The target is a plasmid stabilization protein from Bacillota.

Target sequence: MKMEYEIIFSPRARKDFKKIDRETKTKVKEALKGILAVPPKGDIKKLKGFQGRFRLRVGYWRILYSLDRKIGELIVLEILPRKDAYK

Starting nanobody, numbered sequentially along the chain rather than by an antibody scheme: QVQLQESGGGLVQAGGSLRLSCAASGGTDDIFIMGWFRQAPGKEREFVAASNDVTGSTYYADSVRGRFTISRDNAKNTVYLEMNSLKPEDTAVYYCAAAPPGPRRVWLPSSYDFWGQGTQVTVSS

The two are predicted to dock like this:
């Protein structure tokens, strides 16, 4: 049985997605299919201190997302280029 | 620019079948949802069916559930609508539509950014 989630992009994630190149858009799309699999596939980290928040690595890019199991939504929050933004 | 091209419309007897196709070209990497709407003369454009490429989910209007099947060939960037057990009330211009990611109610025309020109389906008694 597949997990059934709606994928929602936050306003920030929509803007982020529009700015990335075509090849990366395709990789992000395929990566999102992977995290909906059972078990989830991909370079996924659960973020400490936040229930249901995760980070998915796609090459040079990081996708920050959350899962809301109550309403069956996967919310893409941000698509970030480099992991070391603090530098 | 995303472009959508419908084909497969025509005249068919009640109880018959048709298969519509919609091929997408251009910036198809932006497309998460493809679907079908229809519009009969004097009526508003109404939702028929949609398919989400990422989730694999399919959606159908109640009036077509069990009779119509939406499917997708991602290698060809093409969505299909197989219409079976056709009724005269299915007569309409059928439009292909496509949507980028975001909060979407797939049954609303306003959720879709890209539209085809439409193909006529006529179901005779």
């Amino acid at each position: 049985m597949k997990m059934e989630y709606e994928i929602i992009f936050s306003p920030r994630a929509r803007k982020d997605f529009k700015k990335i190149d075509r090849e990366t858009k395709t990789k992000v799309k395929e990566a999102l299919k992977g995290i909906l699999a059972v078990p989830p596939k991909g370079d996924i980290k659960k973020l400490k201190g936040f229930q249901g928040r995760f980070r998915l690595r796609v090459g040079y890019w990081r996708i920050l997302y959350s899962l809301d199991r109550k309403i069956g939504e996967l919310i893409v929050l941000e698509i970030l280029p480099r992991k070391d933004a603090y530098k | 620019q995303v472009q959508l091209q419908e084909s497969g419309g025509g005249l068919v007897q009640a109880g018959g079948s048709l298969r519509l196709s919609c091929a997408a070209s251009g910036g198809t990497d932006d497309i998460f949802i493809m679907g079908w709407f229809r519009q009969a003369p004097g009526k508003e454009r109404e939702f028929v069916a949609a398919s989400n490429d990422v989730t694999g989910s399919t959606y159908y209007a109640d009036s077509v559930r069990g009779r119509f099947t939406i499917s997708r060939d991602n290698a060809k960037n093409t969505v299909y609508l197989e219409m079976n057990s056709l009724k005269p009330e299915d007569t309409a211009v059928y439009y292909c539509a496509a949507a980028p990611p975001g909060p979407r109610r797939v049954w609303l025309p306003s959720s879709y950014d890209f539209w085809g020109q439409g193909t006529q389906v006529t179901v005779s008694s």

Nothing here rests on measurement, and every structure and outcome is a computed prediction.

## Round 1: position 29

The swap is aspartate 29 to glutamate, in the binder's CDR1 loop. Asp29 rests against target Arg22 and Lys25 and forms a salt bridge with the arginine. The resulting design is predicted to bind more tightly than the start, so Glu29 is kept.

Glu29 meets the same two residues, though without the salt bridge in this structure. A longer acid may suit these flexible, basic side chains, but the contacts do not explain the gain.

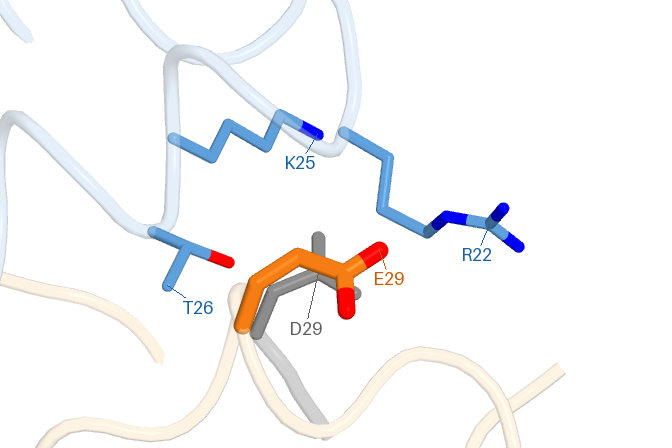
Aspartate 29 to glutamate near target Arg22, Lys25 and Thr26, with the old side chain gray, the new one orange and target residues blue. Here and below, any dashes link polar atoms that lie close in one sampled model; the text follows the consensus of the predictions, so the two can differ.

## Round 2: positions 27 and 104

Glycine 27 to glutamate, in CDR1, comes with arginine 104 to histidine, in CDR3. Gly27 has no steady contact, while Arg104 lies against target Ile8 and pairs with target Glu73. The predicted effect is favorable, and both swaps carry forward.

Glu27 settles against target Arg22, which also gains a hydrogen bond to the binder's Gly26 backbone. His104 only grazes target Ile7, and binder Asp30 stops packing against target Lys25. Extra negative charge near Arg22 may help, but neither swap can be credited separately.

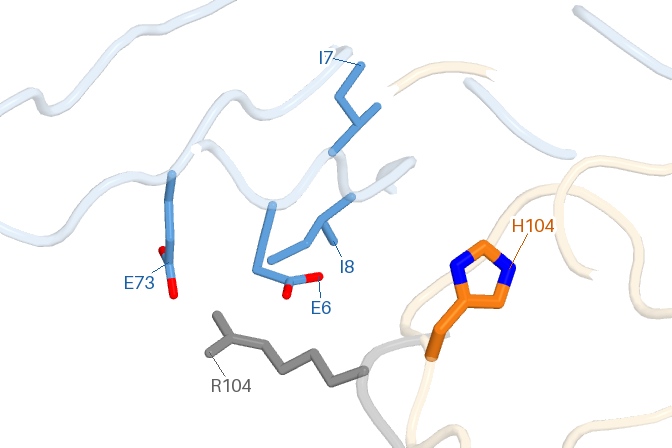
Arginine 104 to histidine near target Glu6, Ile7, Ile8 and Glu73.

## Round 3: positions 30 and 32

Two CDR1 swaps follow: aspartate 30 to tyrosine and phenylalanine 32 to leucine. Asp30 forms a salt bridge with target Lys25, and Phe32 nestles among target Phe9, Phe17, Lys29 and Leu32. Per the model, the pair probably impairs recognition severely, and both are dropped.

No reliable bound arrangement emerges. Removing a charge pair and an aromatic ring together may be too much.

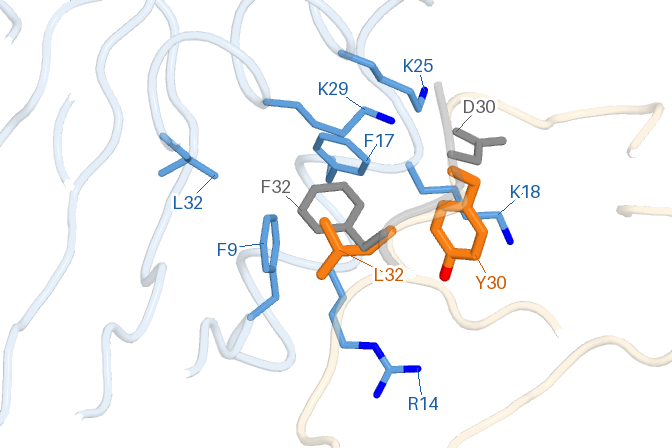
Aspartate 30 to tyrosine and phenylalanine 32 to leucine, with target Phe9, Phe17, Lys25 and Lys29 among the residues drawn.

## Round 4: positions 32 and 59

Consider phenylalanine 32 to tyrosine with tyrosine 59 to arginine, in CDR2. Phe32 occupies the patch around target Phe9 and Phe17, and Tyr59 hydrogen-bonds to target Glu6. Predicted affinity falls below that of the best design so far, so neither stays.

Tyr32 keeps the ring's contacts, Arg59 finds no steady partner, and the binder's Gly26 loses its bond to target Arg22. The cost could come from a hydroxyl in greasy surroundings, the lost hydrogen bonds, or both.

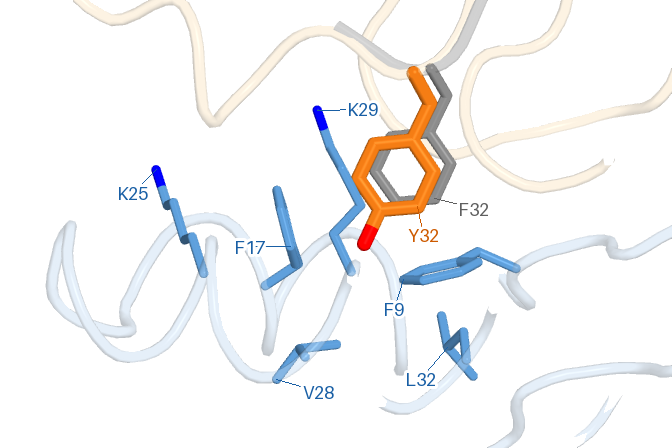
Phenylalanine 32 to tyrosine, with target Phe9, Phe17, Lys29 and Leu32 among the residues drawn.

## Round 5: position 102

Next is glycine 102 to alanine, in CDR3, where the glycine brushes target Ile7, Ile8, Phe9 and Arg14. Modelled binding gets worse, and glycine remains.

Ala102 keeps only a faint contact with Arg14. The loop may need glycine's small size or backbone freedom here.

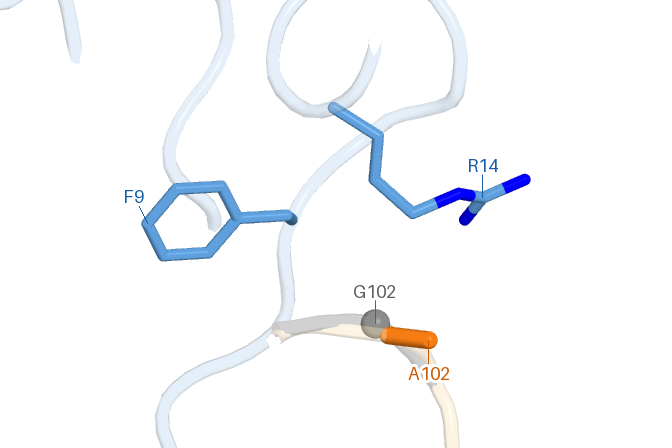
Glycine 102 to alanine near target Phe9 and Arg14.

## Round 6: positions 29 and 103

This round pairs glutamate 29 to tyrosine with proline 103 to threonine, in CDR3. Glu29 lies against target Arg22 and Lys25, now with a salt bridge to Arg22, and Pro103 rests on target Arg14. The result is predicted to be a far looser binder than the best design so far and is set aside.

Tyr29 keeps the packing but cannot pair charges, and Thr103 just skims target Ile7. The binder also loses Gly26's bond to Arg22 and Phe32's contact with target Phe17. Lost charge and a slacker CDR3 are both plausible causes.

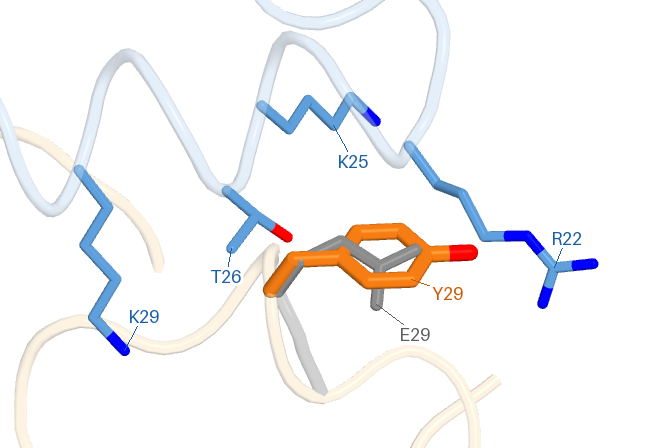
Glutamate 29 to tyrosine near target Arg22, Lys25, Thr26 and Lys29.

## Round 7: positions 54 and 100

Valine 54 to isoleucine, in CDR2, accompanies proline 100 to glycine, in CDR3. Val54 sits among target Ile7, Lys29, Leu32 and Lys33, while Pro100 has no steady contact. The computed effect is favorable, and both swaps join the best design so far.

Ile54 keeps the same neighbors, and Gly100 stays off the target. Binder Thr55 gains a backbone hydrogen bond with target Lys2 and binder Pro103 meets target Ile8, although binder Phe32 leaves target Leu32. Isoleucine may fill its site better, or glycine may let CDR3 settle.

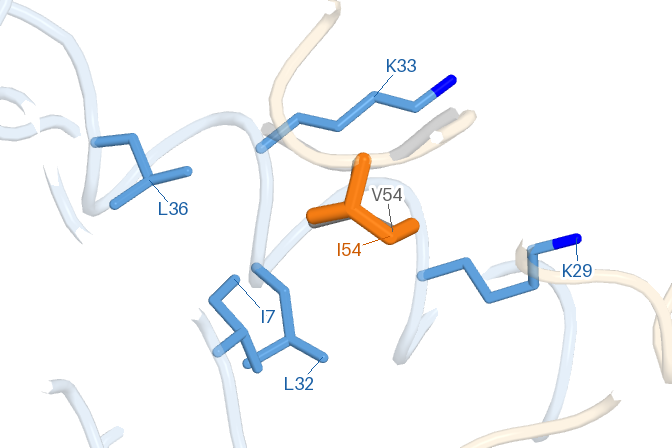
Valine 54 to isoleucine near target Ile7, Lys29, Leu32, Lys33 and Leu36.

## Round 8: positions 26 and 101

The swaps are glycine 26 to arginine, in CDR1, and proline 101 to arginine, in CDR3. Gly26's backbone bonds to target Arg22, and Pro101 lies on target Phe9 and Phe17. According to the model, recognition probably suffers badly, so both are discarded.

The binder finds no dependable placement. One new positive charge would be near Arg22 and the other on an aromatic patch beside target Arg14, and either could be unwelcome.

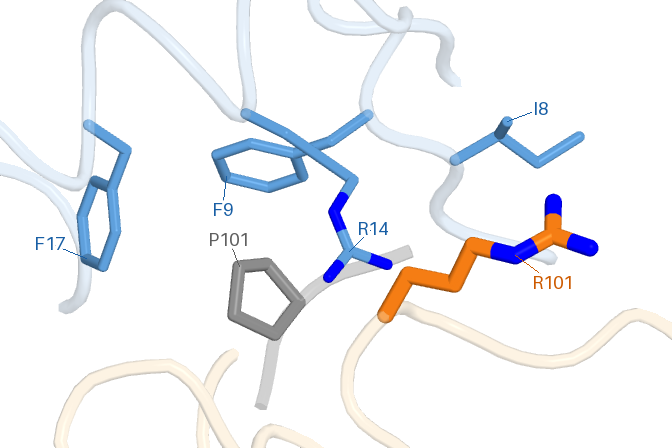
Proline 101 to arginine near target Ile8, Phe9, Arg14 and Phe17.

## Round 9: positions 59 and 101

Take tyrosine 59 to histidine with proline 101 to isoleucine. Tyr59 by now has no steady contact, and Pro101 covers target Phe9 and Phe17. Expected affinity is lowered, and the pair is not kept.

His59 grazes target Glu6, and Ile101 reaches both rings plus target Arg14. Binder Thr55 and Ser57 engage target Tyr5, but the links to target Lys2 and Ile8 go. Proline's shape may matter more than greasiness alone, though the histidine could also contribute.

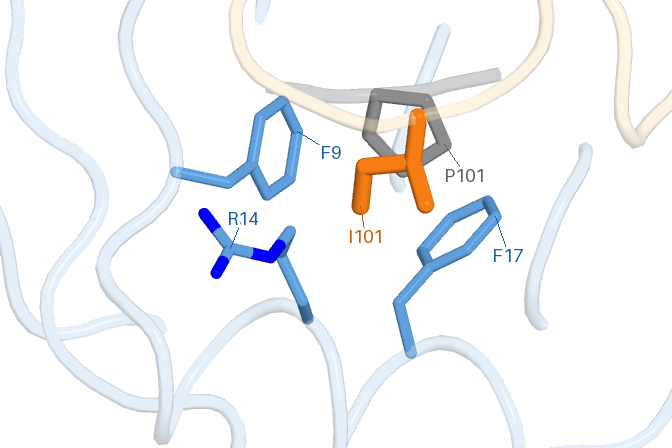
Proline 101 to isoleucine near target Phe9, Arg14 and Phe17.

## Round 10: positions 30 and 31

In CDR1, aspartate 30 to glutamine comes with isoleucine 31 to proline. Asp30 pairs with target Lys25, and Ile31's backbone hydrogen-bonds to target Lys29. Predicted binding gets much worse, and neither is retained.

The model yields no convincing complex. Glutamine removes a charge, while proline restricts the backbone and may distort the loop.

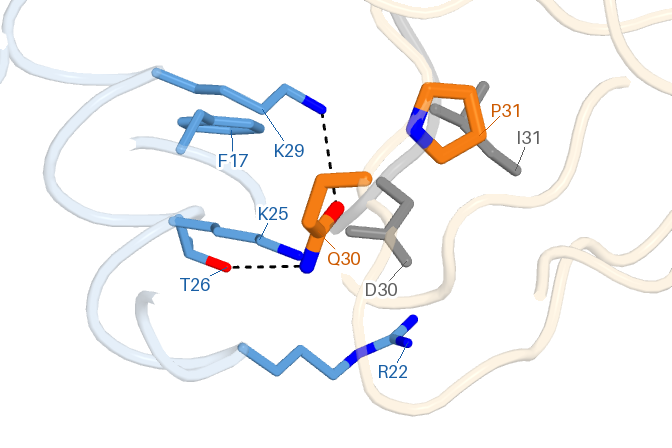
Aspartate 30 to glutamine and isoleucine 31 to proline near target Phe17, Arg22, Lys25, Thr26 and Lys29.

## Round 11: position 30

Aspartate 30 to tyrosine is now evaluated alone, again replacing the salt bridge partner of target Lys25. This design is predicted to bind about as tightly as the best design so far, which keeps Asp30.

Tyr30 leans on target Phe17, and that contact may offset the lost charge pair. The tyrosine alone therefore seems unlikely to explain round 3.

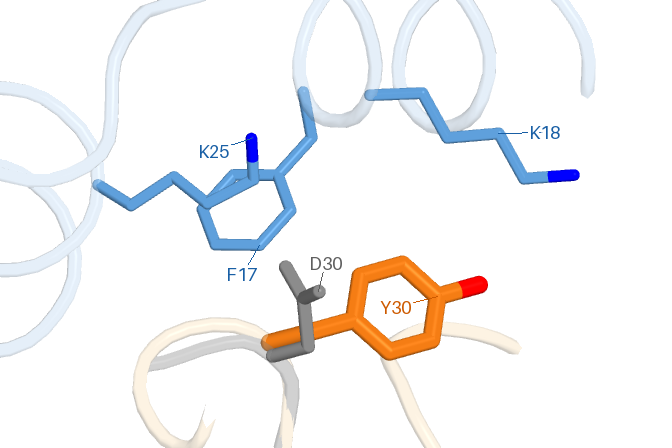
Aspartate 30 to tyrosine near target Phe17, Lys18 and Lys25.

## Round 12: positions 101 and 102

Proline 101 to serine is combined with glycine 102 to alanine. Pro101 rests on target Phe9 and Phe17, and Gly102 lightly touches target Ile7, Phe9 and Arg14. The predicted effect is strongly unfavorable, and both are left behind.

Ser101 leaves the rings to hydrogen-bond with Arg14, Ala102 meets Ile7 and Phe9, and binder His104 replaces Pro103 against target Ile8. Alanine was already costly in round 5, and uncovering the rings probably adds to the loss.

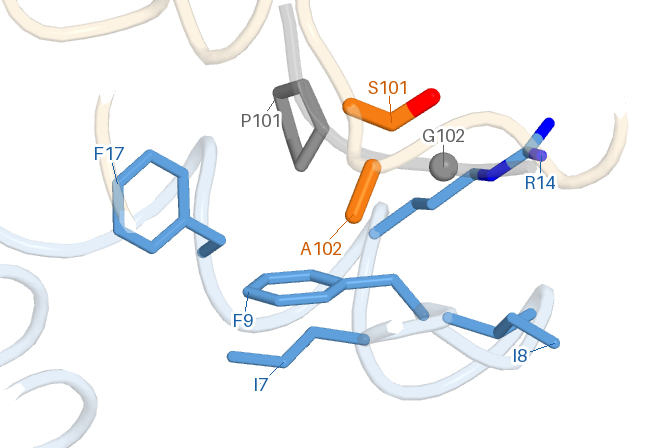
Proline 101 to serine and glycine 102 to alanine near target Ile7, Ile8, Phe9, Arg14 and Phe17.

## Round 13: positions 31 and 32

Here isoleucine 31 to aspartate joins phenylalanine 32 to leucine. Ile31 bonds through its backbone to target Lys29, and Phe32 contacts target Phe9, Phe17 and Lys29. In the model, the pair probably damages recognition greatly, so it is dropped.

No trustworthy binding geometry appears. Changing two adjacent hydrophobic residues may unsettle CDR1, even with an acid added near a lysine.

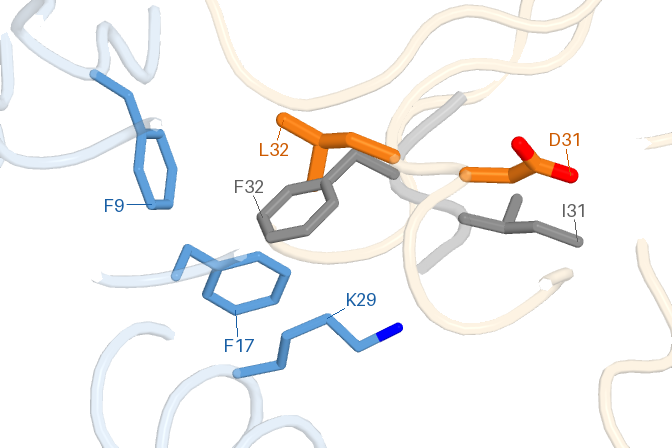
Isoleucine 31 to aspartate and phenylalanine 32 to leucine near target Phe9, Phe17 and Lys29.

## Round 14: position 32

Consider phenylalanine 32 to leucine by itself, replacing the ring that touches target Phe9, Phe17 and Lys29. Computed affinity is lowered, and Phe32 stays.

Leu32 no longer reaches Phe17, and binder Ile54 slips off Lys29. As in round 9, contacts with target Tyr5 appear while those with Lys2 and Ile8 vanish. Leucine seems too small to span the patch. The loss is milder than in rounds 3 and 13, suggesting that the accompanying swaps compounded it.

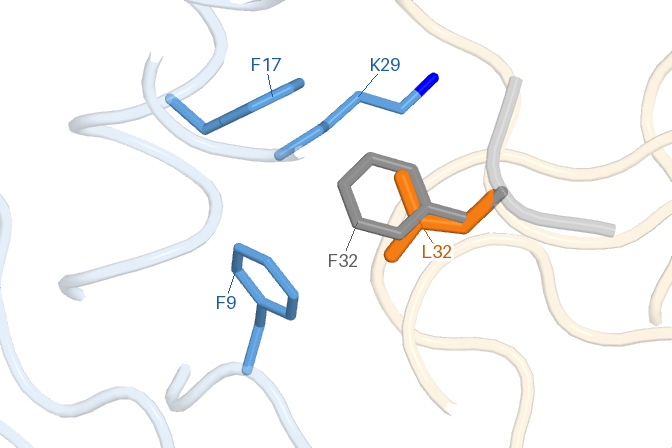
Phenylalanine 32 to leucine near target Phe9, Phe17 and Lys29.

## Round 15: positions 29 and 101

Next come glutamate 29 to histidine and proline 101 to leucine. Glu29 lies along target Arg22 and Lys25, pairs with Arg22 and has a backbone bond to target Lys29. Pro101 sits on target Phe9 and Phe17. Modelled binding gets far worse, and both swaps are discarded.

His29 keeps only the packing, while Leu101 touches both rings and target Arg14. Binder Thr55 trades target Lys2 for Tyr5, Gly26 loses target Arg22, and Pro103 loses target Ile8. The missing acid, the missing proline or both may be responsible.

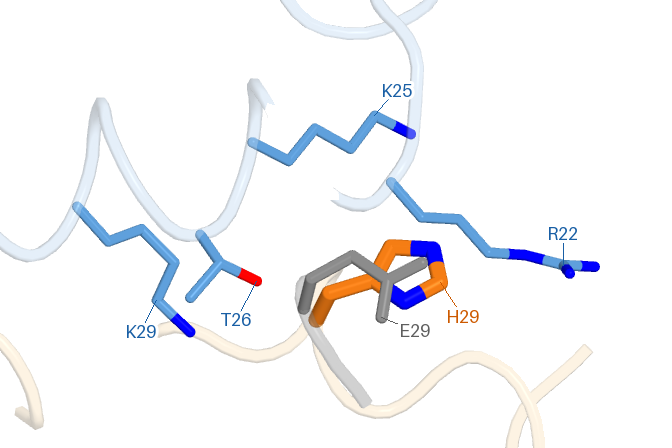
Glutamate 29 to histidine near target Arg22, Lys25, Thr26 and Lys29.

## Round 16: positions 27 and 29

Glutamate 27 to glycine and glutamate 29 to aspartate restore two starting residues. Both glutamates touch target Arg22, and Glu29 also engages target Lys25 and Lys29. The result is predicted to be a looser binder than the best design so far, so the glutamates remain.

Gly27 has no steady contact. Asp29 keeps the salt bridge to Arg22 but loses the backbone bond to Lys29, and binder Gly26 lets go of Arg22. The two glutamates together seem to hold CDR1 against this basic surface.

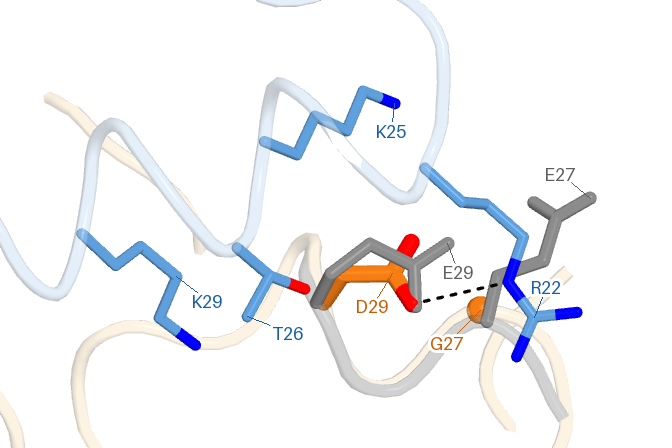
Glutamate 27 to glycine and glutamate 29 to aspartate near target Arg22, Lys25, Thr26 and Lys29.

## What this target wants

The best design overall comes from round 7 and carries Glu27, Glu29, Ile54, Gly100 and His104. It is predicted to bind far better than the start, with moderate confidence in the modelled interface.

Final sequence: QVQLQESGGGLVQAGGSLRLSCAASGETEDIFIMGWFRQAPGKEREFVAASNDITGSTYYADSVRGRFTISRDNAKNTVYLEMNSLKPEDTAVYYCAAAGPGPHRVWLPSSYDFWGQGTQVTVSS

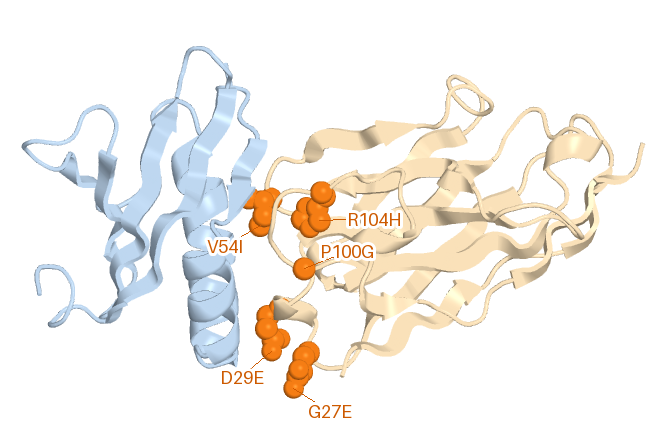
The whole final complex, with the target pale blue, the binder pale orange and side chains that differ from the start as orange spheres.

The predictions favor acids facing the target's basic residues: glutamates at binder positions 27 and 29 by Arg22 and Lys25, and Asp53, never varied, by Lys29 and Lys33. Position 30 accepts either aspartate for target Lys25 or tyrosine for target Phe17. The backbones of binder Gly26, Glu29, Ile31 and Thr55 add hydrogen bonds.

Over target Phe9 and Phe17, they favor binder Phe32 and Pro101, followed by Gly102 and by Pro103 against target Ile8. A branched hydrophobic side chain at binder position 54 suits the site by target Ile7 and Leu32. Gly100 and His104 arrived with other swaps, so their own value is unknown.

The clearest things to avoid are leucine at 32 and alanine at 102, each predicted to weaken binding alone. Designs that remove the acid at 29, replace Ile31 or Pro101, or add arginines also fare worse in the predictions, though always with a second swap present.